Target: polymerase beta nucleotidyltransferase domain-containing protein, from Aquificae.

Target sequence: MAYTKEDYMRLVATAIEKILKDRCLIIFFGSILTERFSRTSDIDVAIFCKERLKFKDYLKLEEELENVPILRDIDLVDIRDVKNLNFLENILRGKIWRSSPELLEDLKRHIEGLKR

Starting minibinder: PLSPRERRRARRMKRRVLRRLYMNAGGNVSPAAIRAALQALAERHPEWADVLFSDEPFTPEEELDLERRAMRASA

The predicted pose of the binder on its target:
Amino acid sequence: MAYTKEDYMRLVATAIEKILKDRCLIIFFGSILTERFSRTSDIDVAIFCKERLKFKDYLKLEEELENVPILRDIDLVDIRDVKNLNFLENILRGKIWRSSPELLEDLKRHIEGLKR
Amino acid sequence: PLSPRERRRARRMKRRVLRRLYMNAGGNVSPAAIRAALQALAERHPEWADVLFSDEPFTPEEELDLERRAMRASA
């Protein structure tokens, strides 16, 4: 079965929203946004929540992602875990799937804190 | 005994949990943190315990994936 890039992103985002609802930004990044996306490419997705996820919620999210009917590996990144500014900048150039003004402002504060 | 499919799933989840711990540690993952994370996963999936607490090394493919993702996060 052939999914479009949009189909992949929608399936992944739906799984994330099932667990996290509207609490978190969802940003797709990596090869899914480029012509280099191939049959073997991972799906790279980042989240940013107002508060760091408890480990129990992280496990529920990873379990839900395992149930998505996609044969590709889904690489979930919590932006709050990212120390490397170059990697963070790459994520931020990605496609924002879910946001709110409040979450974007919180993300801006987080980024400013890392640059200090 | 786990089916081959469930064994692959358990190993995949183990790798994801360890990868996240490695990315978060700022250089080192404590044995206690590893134990706690795998115990939490085993509480949700008791049938995975043999896989989760196995000393079996990751395959070369799994090792390459872990190294690639760790380099991305830390570099």

All structures here are computed rather than measured, so read every effect on binding as a prediction.

## Variant 1: L41Y

L41Y, in binder helix 2, gives a far poorer predicted binder than the starting design, which remains the reference. L41 rests against target L59. With tyrosine, the complex cannot be modeled reliably, so crowding by the larger ring is only a possible explanation.

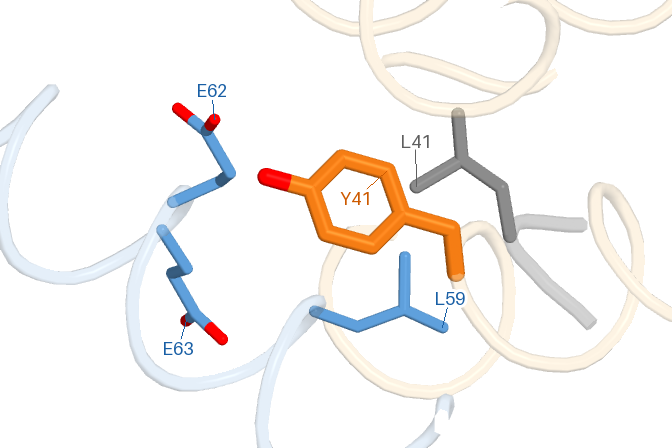
L41Y near target L59, E62 and E63, with the old side chain gray, the new one orange and target residues blue. In every panel, a dashed line is a polar contact in that particular model; only those that persist from model to model count as bonds in the text.

## Variant 2: R12F

The helix 1 variant R12F is a much poorer predicted binder and is dropped. R12 lies against target E66 and forms a salt bridge with it. Phenylalanine cannot pair with that charge, a plausible cost, though there is no dependable binding geometry to inspect.

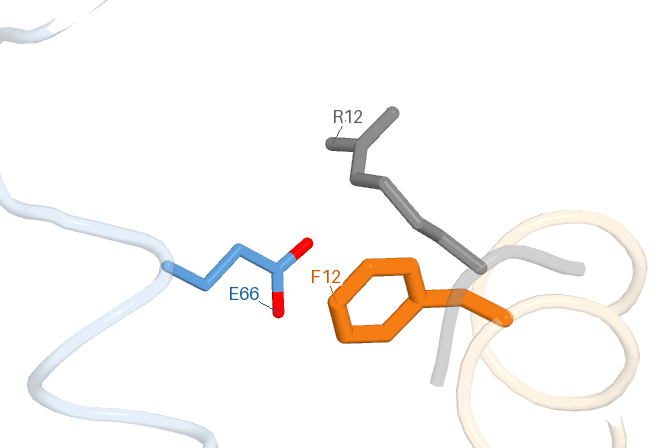
R12F beside target E66.

## Variant 3: R69M

With R69M in helix 4, predicted binding is about unchanged, and the reference stays. R69 forms salt bridges with target D42 and D75, whereas neutral methionine finds no lasting partner. Binder R68 now pairs with D75, which may offset the loss.

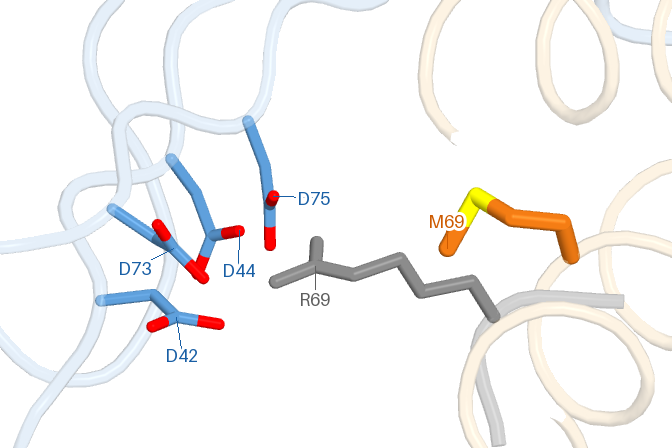
R69M with target D42, D44, D73 and D75.

## Variant 4: N24R

N24R, in helix 1, makes a better predicted binder and becomes the reference. Both side chains touch target D81, and arginine may suit that acidic neighbor despite approaching the positive target R52. Elsewhere, binder R16 gains a hydrogen bond to the target I74 backbone, and binder R19 switches from target D75 to D73, so the benefit could be partly indirect.

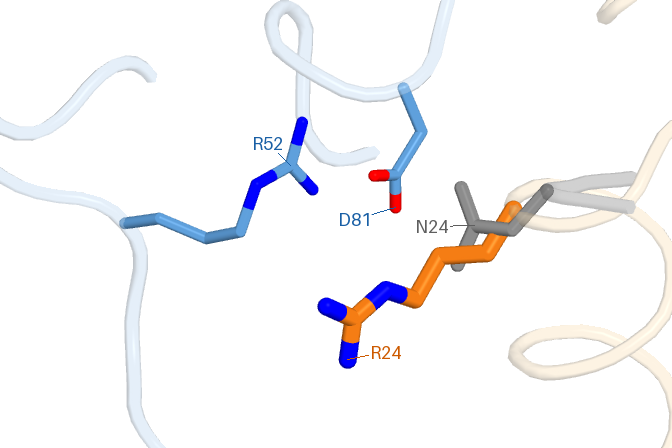
N24R near target R52 and D81.

## Variant 5: R16K

The helix 1 mutation R16K yields a comparable predicted binder and is not kept. Lysine retains the salt bridges to target E62 and E66 and adds a backbone hydrogen bond with Y58, but gives up D73 and I74. Binder R24 also pairs with target D81. Gains and losses appear to cancel.

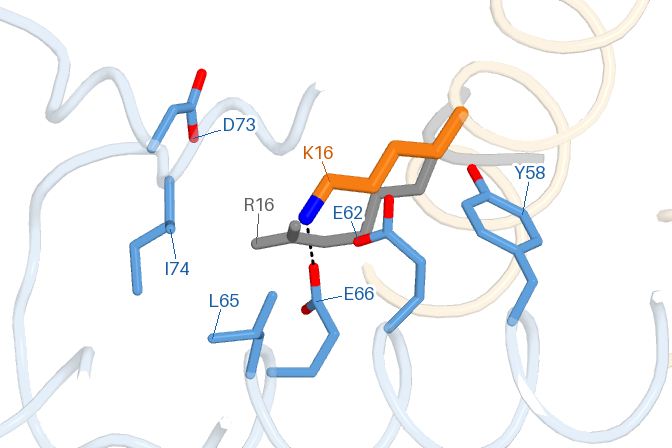
R16K among target Y58, E62, E66, D73 and I74.

## Variant 6: A73E

A73E, in helix 4, is a poorer predicted binder, so alanine stays. Alanine only grazes target D81, K83 and N84. Glutamate reaches target V82 and F87, and its backbone hydrogen-bonds to those of K83 and N84. However, binder S74 loses its own backbone bond to N84. That loss, or an added negative charge near D81, may outweigh the new contacts.

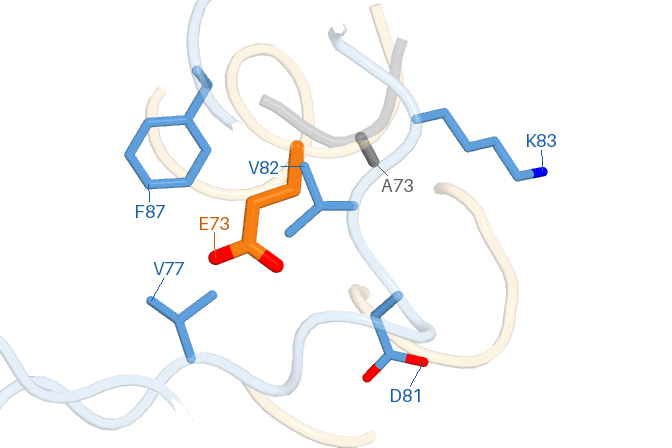
A73E near target D81, V82, K83 and F87.

## Variant 7: R20F

Introducing R20F in helix 1 produces a better predicted binder, now the reference. Arginine touches target Y58 and pairs with D78 and D81, but sits near the like charge of R52. Phenylalanine lies against both target F55 and Y58. Aromatic packing and reduced repulsion seem to be worth more here than the salt bridges.

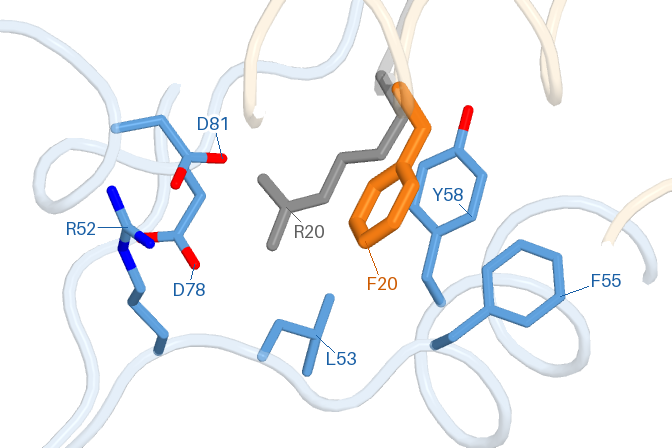
R20F with target R52, F55, Y58, D78 and D81.

## Variant 8: R44K

R44K, in helix 2, is neither a better nor a poorer predicted binder, and the reference keeps arginine. Lysine preserves the salt bridge to target E63 but no longer packs against L59 or E63, suggesting that this packing adds little.

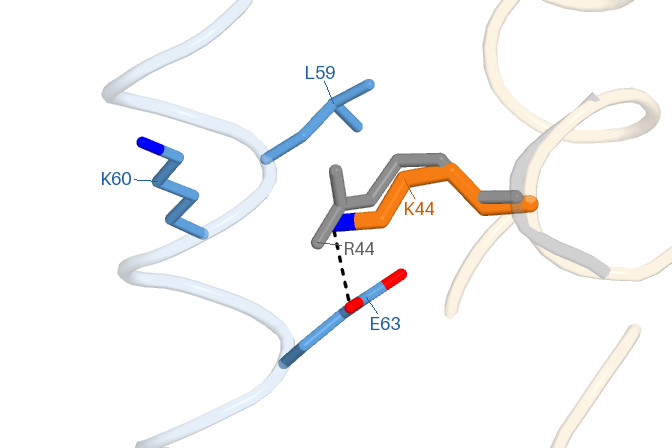
R44K beside target L59, K60 and E63.

## Variant 9: M71S

The helix 4 mutation M71S leaves predicted binding essentially level and is not carried forward. Methionine and serine both merely brush target N84, consistent with a peripheral position where size matters little.

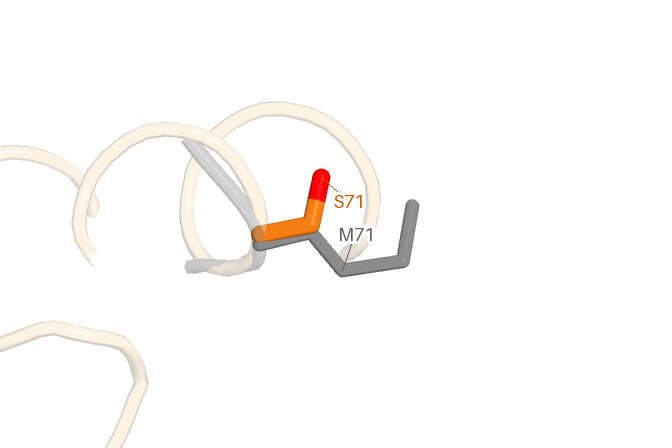
M71S, with no target residue near enough to draw.

## Variant 10: A40S

A40S, in helix 2, gives a similar predicted binder, leaving the reference as it is. Both small side chains contact target F55. The hydroxyl finds no hydrogen bond to the target, which may be why it adds nothing.

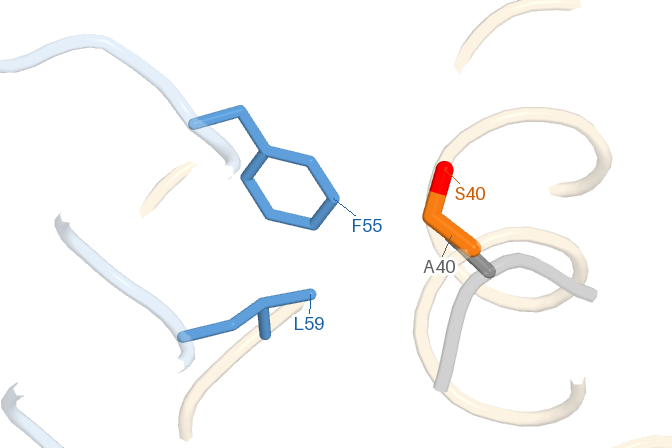
A40S near target F55 and L59.

## Variant 11: R16W

With R16W in helix 1, the variant is a far poorer predicted binder and is discarded. Tryptophan spreads across target F55, Y58, L59 and E62 and hydrogen-bonds to E62, but arginine's salt bridges to E62, E66 and D73 disappear. Binder R19 also loses target D73. Broader packing apparently cannot replace a positive charge in this acidic patch.

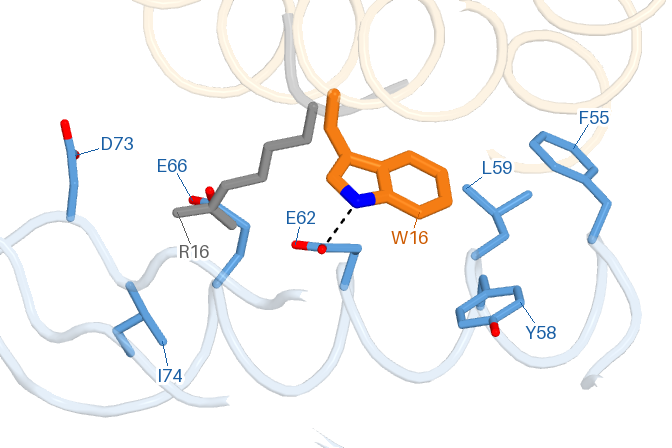
R16W among target F55, Y58, L59, E62, E66 and D73.

## Variant 12: R24L

R24L, in helix 1, makes a much poorer predicted binder, so the reference stands. With F20 in place, binder R24 forms salt bridges with target D78 and D81 and a hydrogen bond to the L53 backbone. Leucine keeps only the packing against target R52, while binder R16 and R19 both lose target D73. These polar losses probably far exceed any relief from repulsion by R52.

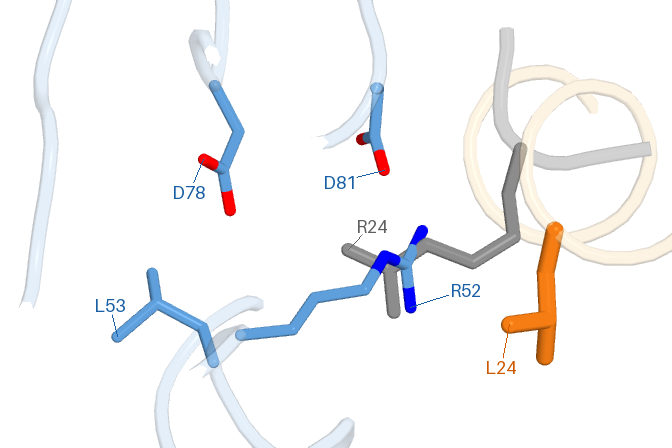
R24L with target R52, L53, D78 and D81.

## Variant 13: R24N

R24N restores the starting residue in helix 1 and gives a poorer predicted binder, which is not kept. Asparagine scarcely reaches target R52 and makes none of arginine's bonds to L53, D78 or D81. Together with the leucine result, this suggests that the site favors both length and positive charge.

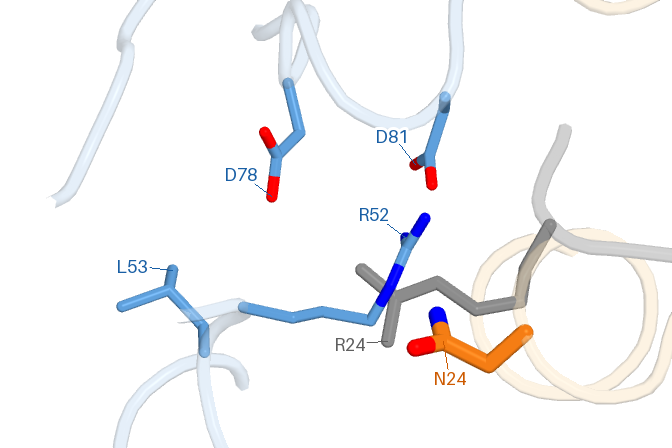
R24N near target R52, L53, D78 and D81.

## Variant 14: F20H

The helix 1 variant F20H is a poorer predicted binder, and phenylalanine stays. Both rings contact target F55 and Y58, but the smaller, more polar histidine likely suits that surface less well. Binder R24 also loses its bonds to target L53 and D78, which may contribute.

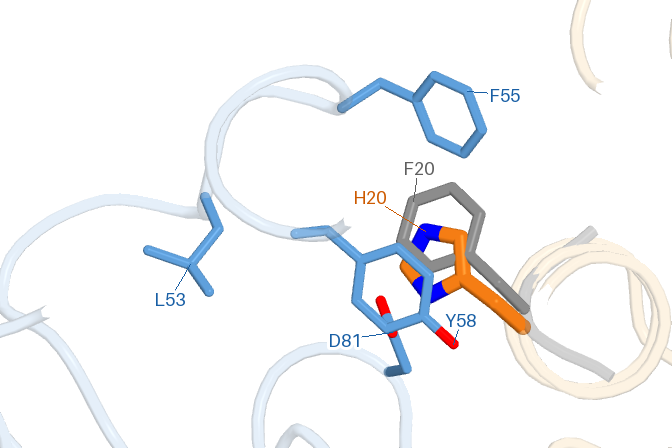
F20H beside target L53, F55, Y58 and D81.

## Variant 15: R16K

R16K in helix 1, this time on the reference containing F20, gives a better predicted binder and is carried forward. Lysine gives up the salt bridges to target E62 and E66, keeps the one to D73 and gains a hydrogen bond to the I74 backbone. Binder R9 and M13 pick up contacts with target E66.

In variant 5, the same mutation pairs with the glutamates instead and brings no gain. F20, one helical turn away, may shift which partners lysine can best reach.

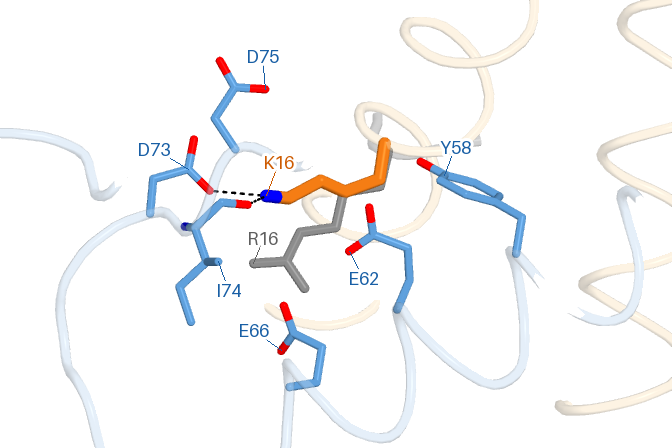
R16K with target Y58, E62, E66, D73 and I74.

## Variant 16: A40V

A40V, in helix 2, is a better predicted binder and becomes the reference. Valine keeps alanine's contact with target F55 and extends to K56, although binder R9 loses its salt bridge to target E66. Since serine makes little difference at this position, the added nonpolar bulk is the likely benefit.

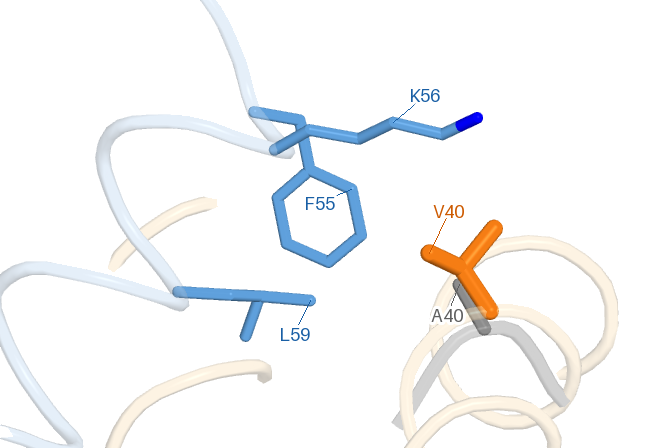
A40V near target F55, K56 and L59.

## What the predictions favor

The best design carries R16K, R20F, N24R and A40V, and is a far better predicted binder than the start, with a confidently modeled interface.

Final sequence: PLSPRERRRARRMKRKVLRFLYMRAGGNVSPAAIRAALQVLAERHPEWADVLFSDEPFTPEEELDLERRAMRASA

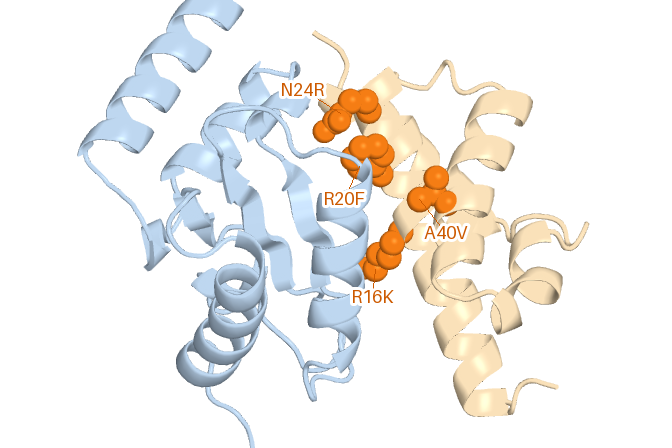
The final complex, with the target pale blue, the binder pale orange and side chains that differ from the start as orange spheres.

The predictions favor nonpolar side chains around target F55 and Y58, flanked by positive charges facing the acidic patches. Binder helix 1 carries much of this interface. Position 20 does best with phenylalanine, ahead of arginine or histidine. Position 24 favors arginine, which reaches target D78, D81 and the L53 backbone. Position 16 favors a positive side chain, with lysine preferred once F20 is present.

On binder helix 2, valine at 40 extends the packing to target K56, and either arginine or lysine at 44 pairs with target E63. On helix 4, binder R69 and R72 meet target D75, although methionine at 69 is tolerated, as is serine at 71.

The models disfavor replacing the positive charges at binder positions 12 and 16 with aromatic rings, shortening R24 to a neutral residue, enlarging L41 to tyrosine and placing glutamate at 73. Extra contacts alone do not ensure better predicted binding: the favored side chains also match the charge and polarity of the target surface they face.